A phenylalanine juts from a helix in the middle of this site, with aliphatic side chains around it and charged ones farther out. The target is a bacterial plasmid stabilization system protein, and the binder is a 120-residue nanobody.

Target sequence: MPRIVQRVAARDDLIEHFVYLAENAGLDVAERFLANAEISFNALGEQPMLGVALALRHPELIGLRKWRVKDFDNYLIFYQPRLDCVSIVRVLHGAQDWLRVLET

Starting nanobody: QLQLVESGGGLVQAGGSLRLSCTASGRALTMGWFRQGPGKEREFVARILVYFGFTYYADSVKGRFTISRDNAKNTLYLQMNSLKSEDTAVYYCAADKRVPGDDVEKYDSWGKGTRVTVSS

Structure prediction before any mutation:
């Protein structure tokens, strides 16, 4: 079975996006976002190389890949495949300056 | 604001158990329990971040109390085990659409409370 590990920052990202979507698009949309994020995480657990590799120089970002949340194309999953799991590093909106956020 | 209705309070001997329930009229991101003992301020007991399943407890109740939720019934529970006389209080259900944490002042919906009395 694939193992998914969510970093604290990714968990906080999910909470923030949920609140935003619930307030601005409705609770049903926020619930779908979270369900689809979990579906997407499981897909990455099964096929860790689905996402696009990012060639970032920051030592903590080596091996980082990017994938979209299912049906929420503007929400991006940043993750690192590992030998025994997939680490979900961040979940960020594509319109934000996510490169700067990742390097913080 | 949500309508919140608590039940399950009562008189119990020290060392005993009770299970409190809170039925909500709608959905919220945070649901929790607070309590107010005799001569004391209302204090945090436990909360759950509903859609994430994350639970948080006051130090005084960790290991003895368990918060949980039944999504189908839109009902929040507090299982209270190993009760002590210090647990005597009116227990309030609270809810909020954001993440107010332990801060009593930030919850926008409250029940009327259910009394728990722990006899020695």
């Amino acid at each position: 079975m694939p193992r998914i590990v969510q970093r604290v920052a990714a968990r906080d990202d999910l909470i923030e996006h949920f609140v935003y979507l619930a307030e601005n698009a409705g609770l049903d949309v926020a619930e779908r976002f979270l369900a689809n994020a979990e579906i997407s995480f499981n897909a990455l657990g099964e096929q860790p190389m689905l996402g696009v590799a990012l060639a970032l120089r920051h030592p903590e970002l080596i091996g980082l890949r990017k994938w979209r949340v299912k049906d929420f194309d503007n929400y991006l999953i940043f993750y690192q495949p590992r030998l025994d799991c997939v680490s979900i590093v961040r979940v960020l909106h594509g319109a934000q300056d996510w490169l700067r956020v990742l390097e913080t | 604001q949500l309508q919140l209705v608590e039940s399950g309070g009562g008189l119990v001997q020290a060392g005993g158990s009770l299970r409190l329930s809170c039925t909500a009229s709608g959905r919220a991101l945070t649901m929790g329990w607070f309590r107010q003992g005799p001569g004391k301020e209302r204090e945090f007991v436990a909360r759950i971040l509903v859609y994430f399943g994350f639970t948080y407890y006051a130090d005084s109740v960790k290991g003895r109390f368990t918060i949980s939720r039944d999504n189908a019934k839109n009902t929040l529970y507090l299982q209270m085990n190993s009760l002590k006389s210090e647990d005597t209080a009116v227990y309030y259900c609270a809810a909020d659409k954001r993440v107010p944490g332990d801060d009593v002042e930030k919850y926008d919906s409250w029940g009327k409370g259910t009394r728990v009395t722990v006899s020695s």

The structures are computed, and every effect on binding is a judgement drawn from the modelled interface, with nothing measured. Numbering runs sequentially along each chain and follows no antibody scheme.

That phenylalanine is target F18, and at the start the binder's L29, Y51 and F52 gather around it. One helical turn away, target I15 meets binder L49, F52 and F54, while binder R27 and R98 pair with acids at the rim. Each step mutates the working design, meaning the best nanobody so far.

In step 1, the Y51I variant shows far poorer predicted binding. The tyrosine lies against target F18, L27 and E31 and hydrogen-bonds to E31. Isoleucine has neither the ring nor the hydroxyl, which may be why the variant cannot be placed reliably on the target.

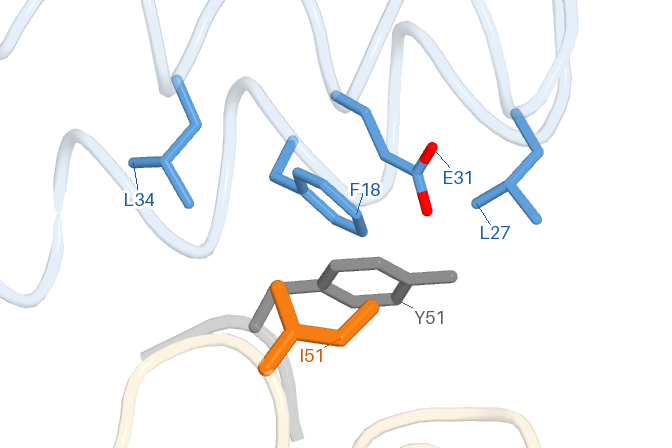
Y51I, with the old side chain in gray, the new one in orange and target F18, L27, E31 and L34 in blue. Each close-up shows one of several predicted models, with close polar atoms joined by dashes; the text goes by what most predictions agree on, which may be fewer bonds.

Under step 2's Y51T and R98N, predicted affinity goes down sharply. Threonine cannot cover the tyrosine's surface, and neutral asparagine cannot keep the arginine's salt bridge to target E23. No convincing complex emerges, and either loss could be responsible.

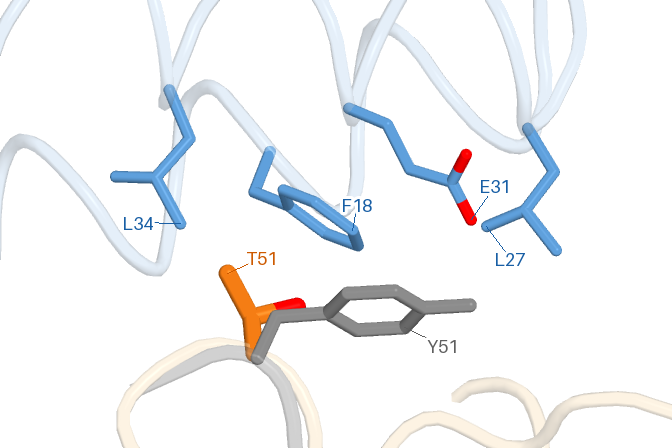
Y51T laid onto the earlier design's pose, beside target F18, L27, E31 and L34.

With K97G and R98I in step 3, modelled binding is much worse. Binder K97 has no lasting target contact, but glycine may loosen its loop, while isoleucine removes the charge facing target E23. The docking is again uncertain.

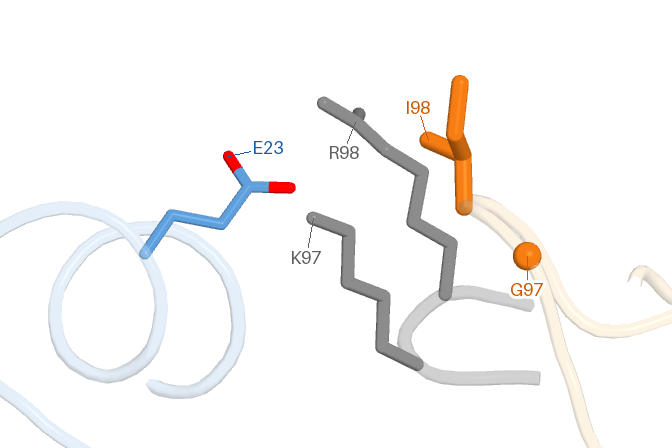
R98I and K97G laid onto the earlier design's pose, with target E23.

Step 4 combines Y51F and F52I, and predicted binding strength seems far lower than for the working design. Phenylalanine lacks the hydroxyl that bonds to target E31, and isoleucine replaces a ring nestled among target L14, I15, F18 and L34. Both could matter, but there is no dependable pose to inspect.

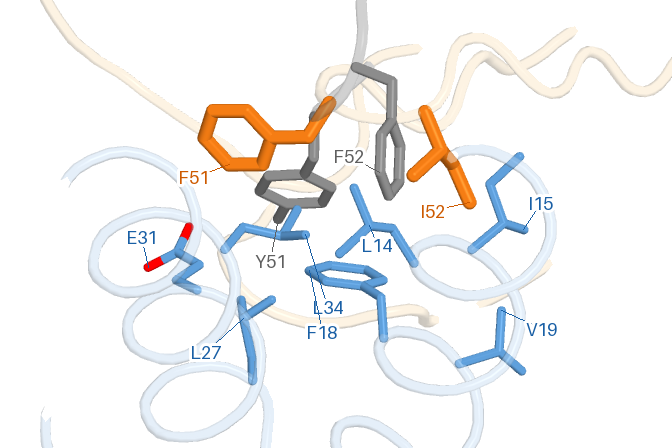
Y51F and F52I among target residues including I15, F18, E31 and L34.

In step 5, the Y51P and G101R variant shows better predicted binding and becomes the working design. Proline keeps only target F18 of the tyrosine's partners. Where glycine made no steady contact, arginine now lies on target V19 and forms a salt bridge with E23.

The nanobody also shifts: its V99 reaches target V19, its R27 leaves target L27 and D28, and its L29 leaves F18. The new hold around V19 plausibly outweighs those losses, though the two mutations cannot be credited separately.

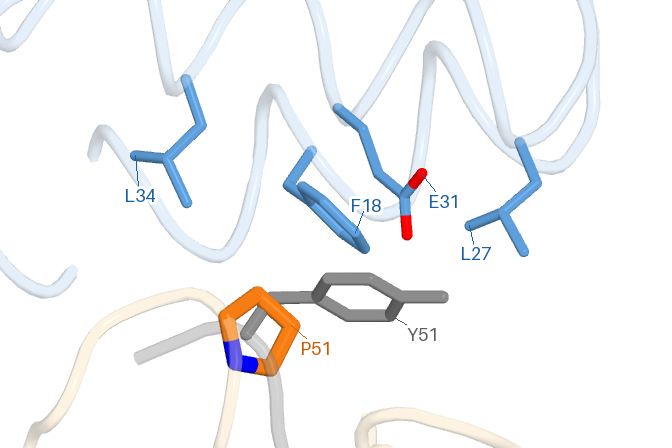
Y51P beside target F18, L27, E31 and L34.

Under V99I in step 6, computed affinity goes up, and the mutation is kept. Both side chains rest on target F18 and V19. With the partners unchanged, the likely gain is that one extra carbon fills this nonpolar patch more snugly.

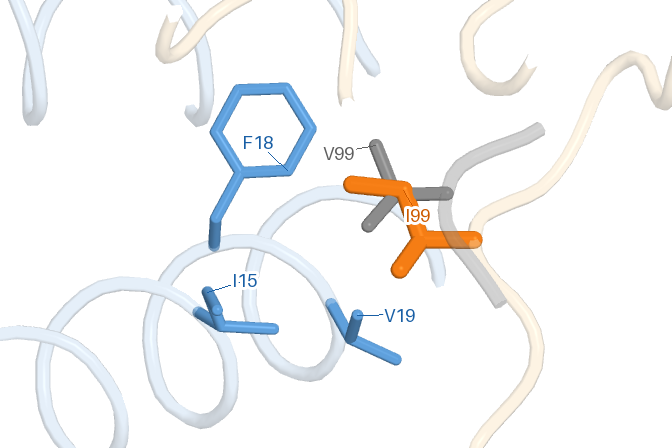
V99I with target I15, F18 and V19.

With L49V and F52M in step 7, binding is predicted to be much worse. Valine still touches target I15, while methionine keeps I15, F18 and L34 but misses L14. Binder I99 slides from target F18 to I15, and binder R101 loses its salt bridge. A smaller side chain and a more flexible one may seat the core less well.

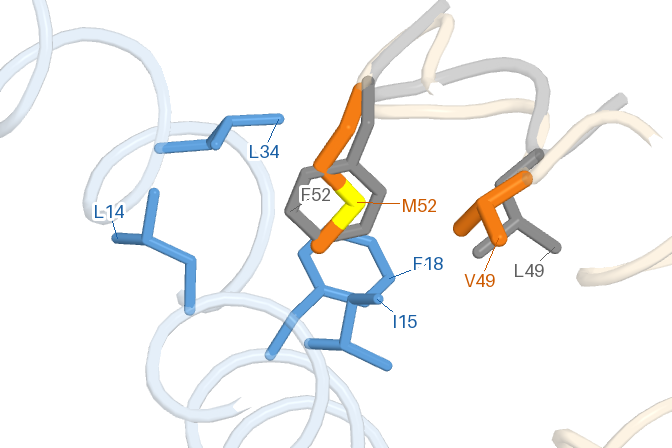
F52M and L49V with target L14, I15, F18 and L34.

Step 8 brings Y56P and R101F, and expected binding strength falls far below the working design's. Binder Y56 only grazes target I15, but proline could distort the backbone there. Phenylalanine cannot reproduce the arginine's pairing with target E23. The variant finds no well-defined position.

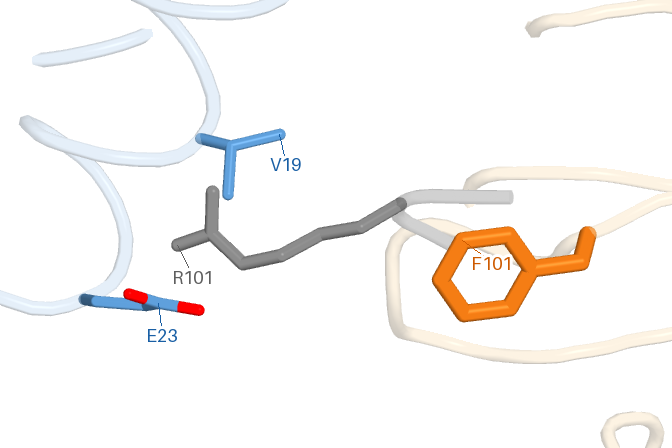
R101F laid onto the earlier design's pose, near target V19 and E23.

In step 9, the F54W and R101G variant shows much poorer modelled binding. Tryptophan keeps the phenylalanine's contacts with target R11 and I15, whereas glycine gives up V19 and E23. Binder R27 and L29 return to target L27 and F18 respectively, and binder I99 trades F18 for I15. The missing arginine is the more visible loss, but the bigger ring may contribute.

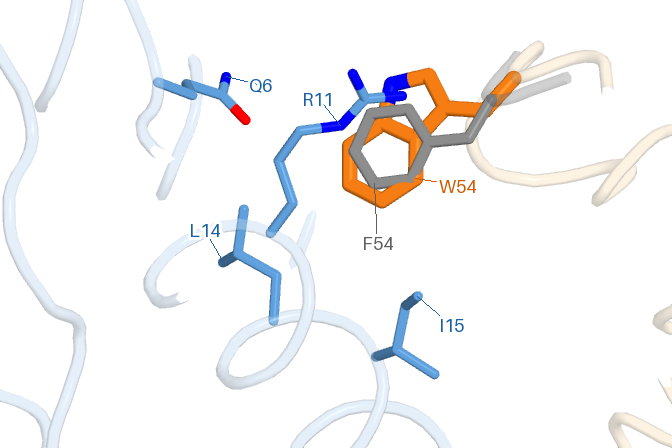
F54W with target Q6, R11, L14 and I15.

Under step 10's P51A and F54L, predicted affinity drops steeply. Alanine still meets target F18, but leucine holds I15 without reaching R11. Binder R27 and L29 gain contacts, while L49 loses target I15, I99 loses target F18 and R101 loses its salt bridge. Trimming these side chains seems to disturb the whole face.

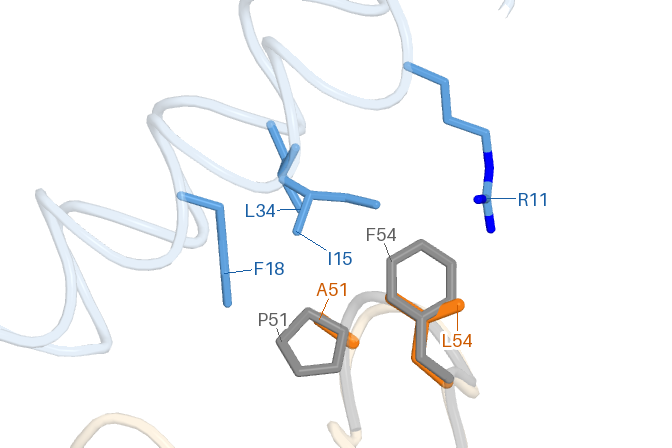
F54L and P51A, with the old binder laid onto the new pose, near target R11, I15, F18 and L34.

With L49I and R101M in step 11, computed binding is far worse. Isoleucine moves the branch point of a side chain resting on target I15. Methionine might cover target V19 as arginine does, but offers E23 no charge. The placement is too uncertain to check either idea.

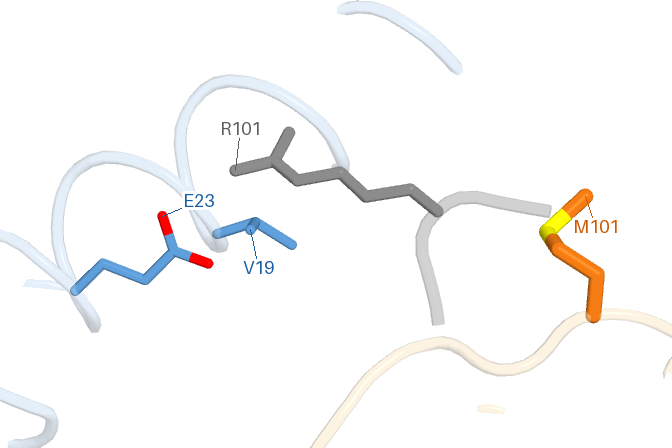
R101M laid onto the earlier design's pose, with target V19 and E23.

For P51F and F54W in step 12, predicted binding strength seems much lower than for the working design. Phenylalanine adds target L27 and E31 to the proline's F18 contact, and tryptophan adds target L14 to R11 and I15. The contacts alone do not explain the drop, though the larger rings may fit awkwardly.

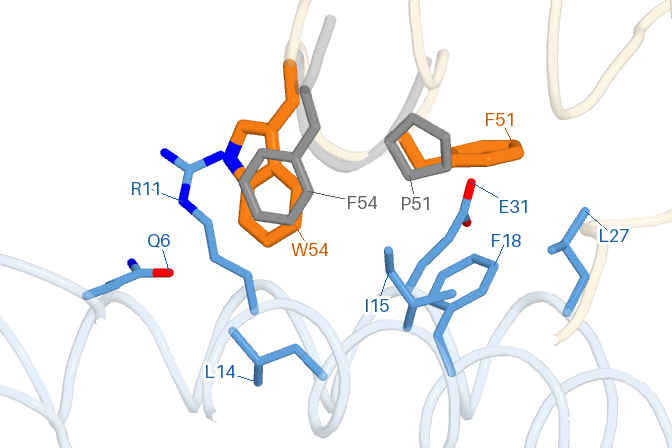
F54W and P51F among target residues including R11, L14, I15, F18, L27 and E31.

In step 13, the P51A variant shows far poorer predicted binding. Proline sits against target F18, and with alanine the complex is no longer convincingly defined. Since this mutation comes alone, the proline itself evidently matters, perhaps because its ring both touches F18 and restrains the loop carrying binder F52 and F54.

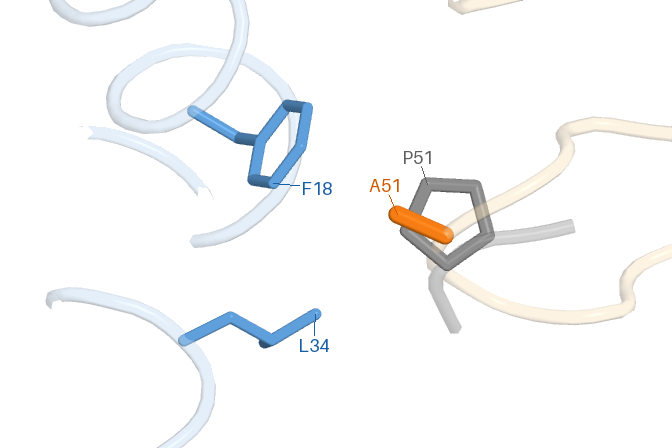
P51A beside target F18 and L34.

Under L29Q and I99L in step 14, modelled affinity goes down a long way. Glutamine puts a polar amide where leucine touches target L27, and leucine at 99 changes the shape offered to target F18 and V19. Either could spoil the nonpolar fit, and no trustworthy pose remains.

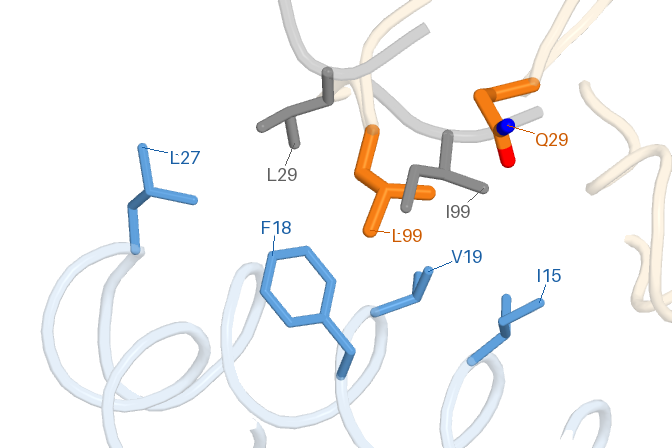
I99L and L29Q with target I15, F18, V19 and L27.

With L49V and F54V in step 15, binding is expected to be much worse. Both original side chains cover target I15, and the ring also lies along target R11. Two short valines probably leave that surface underfilled, although the variant's orientation is unresolved.

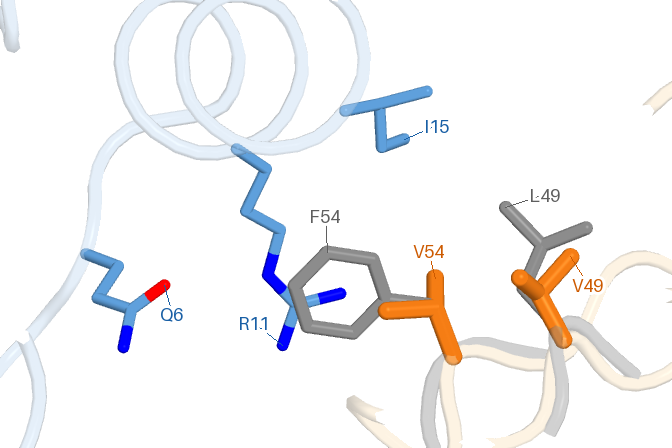
F54V and L49V laid onto the earlier design's pose, near target Q6, R11 and I15.

Step 16 pairs P51V with F54Y, and computed binding strength is far below the working design's. Valine keeps target F18 and adds L34, while tyrosine keeps target R11 and I15 and adds a hydrogen bond to Q6. Losing the proline's constraint, along with binder R101's bridge to target E23, may cost more than these additions return.

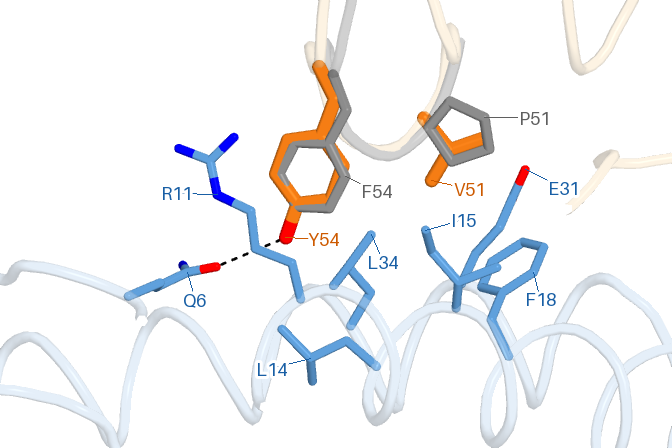
F54Y and P51V among target residues including Q6, R11, I15, F18 and L34.

In step 17, the R98K variant shows essentially unchanged predicted binding, and the working design keeps its arginine. Although R98 paired with target E23 at the start, it now has no steady partner, and neither does lysine. Swapping one unengaged positive side chain for another presumably changes little.

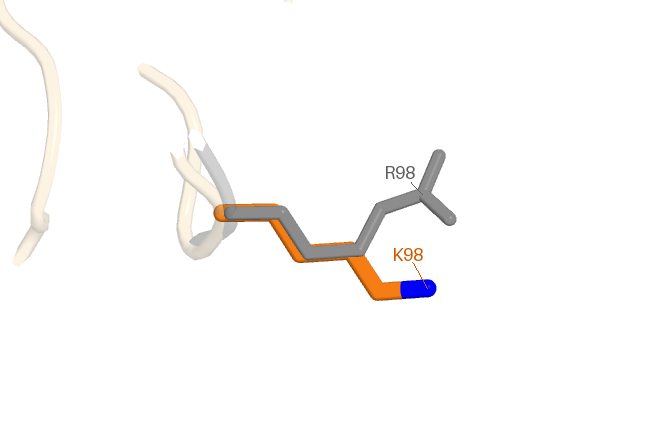
R98K, with no target residue close enough to be drawn.

Under R27Y and P100I in step 18, predicted affinity goes up, and both mutations are carried forward. Binder R27 has no stable contact by this stage, whereas tyrosine hydrogen-bonds to target E31, the acid once held by binder Y51. Position 100 makes no steady contact before or after, so any effect is probably through loop shape.

Elsewhere, binder L29 regains target F18, and binder R101 leaves target E23 and settles against I15. The new hydrogen bond is an attractive explanation, but neither mutation is tested alone.

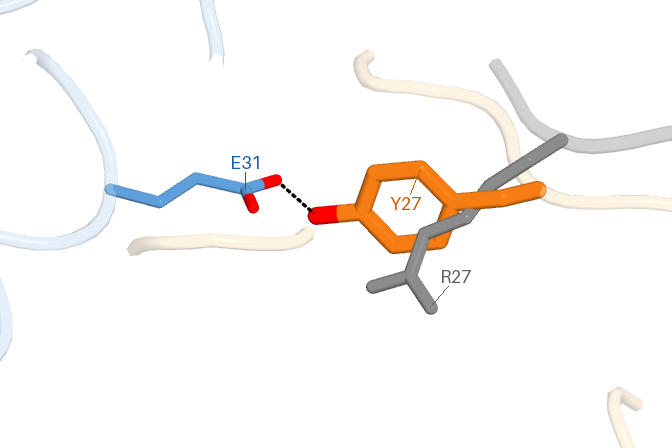
R27Y with target E31.

With P51A on this new background in step 19, modelled binding is worse, so proline stays. Alanine preserves the contact with target F18, but binder L29 comes away from target L27. The penalty is milder than in step 13 and again suggests that proline helps position the surrounding interface.

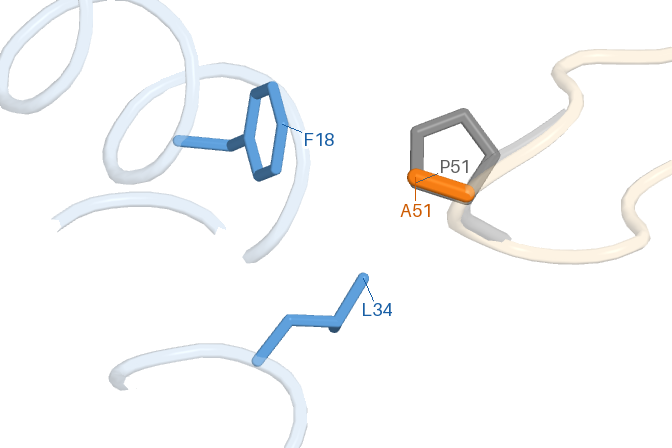
P51A with target F18 and L34.

The best design overall is the one from step 18, carrying R27Y, Y51P, V99I, P100I and G101R. It is predicted to bind far better than the starting nanobody, and its interface is modelled with confidence.

Final nanobody: QLQLVESGGGLVQAGGSLRLSCTASGYALTMGWFRQGPGKEREFVARILVPFGFTYYADSVKGRFTISRDNAKNTLYLQMNSLKSEDTAVYYCAADKRIIRDDVEKYDSWGKGTRVTVSS

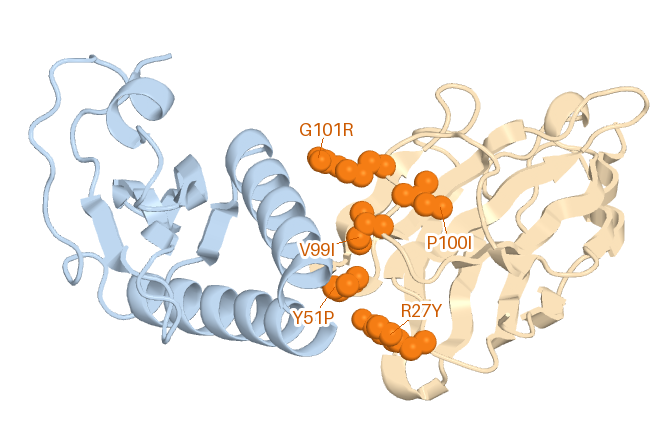
The whole final complex, with the target in pale blue, the binder in pale orange and the side chains that differ from the start as orange spheres.

For this target, the predictions favor a closely fitted nonpolar cover over I15, F18 and V19. Binder F52 supplies the central ring among target L14, I15, F18 and L34, while binder L49 and F54 cover I15, with F54 extending to target R11. Every variant that alters these three fares much worse, though always with a second mutation present. The cleanest evidence lies beside target F18, where binder position 51 prefers proline to alanine and position 99 prefers isoleucine to valine. Binder L29 completes the cover across target F18 and L27.

At the rim, the favored design has side chains that can reach the target's acids: a tyrosine at 27 bonded to E31, and an arginine at 101 that ends up lying on I15 and paired with D12 in place of E23. The predictions argue against removing that arginine or shrinking the core side chains, with the same caveat about paired mutations, and against replacing P51 once it is there. Nor do they reward added bulk at 51 and 54 together, which touches more of the target yet is expected to bind much less well.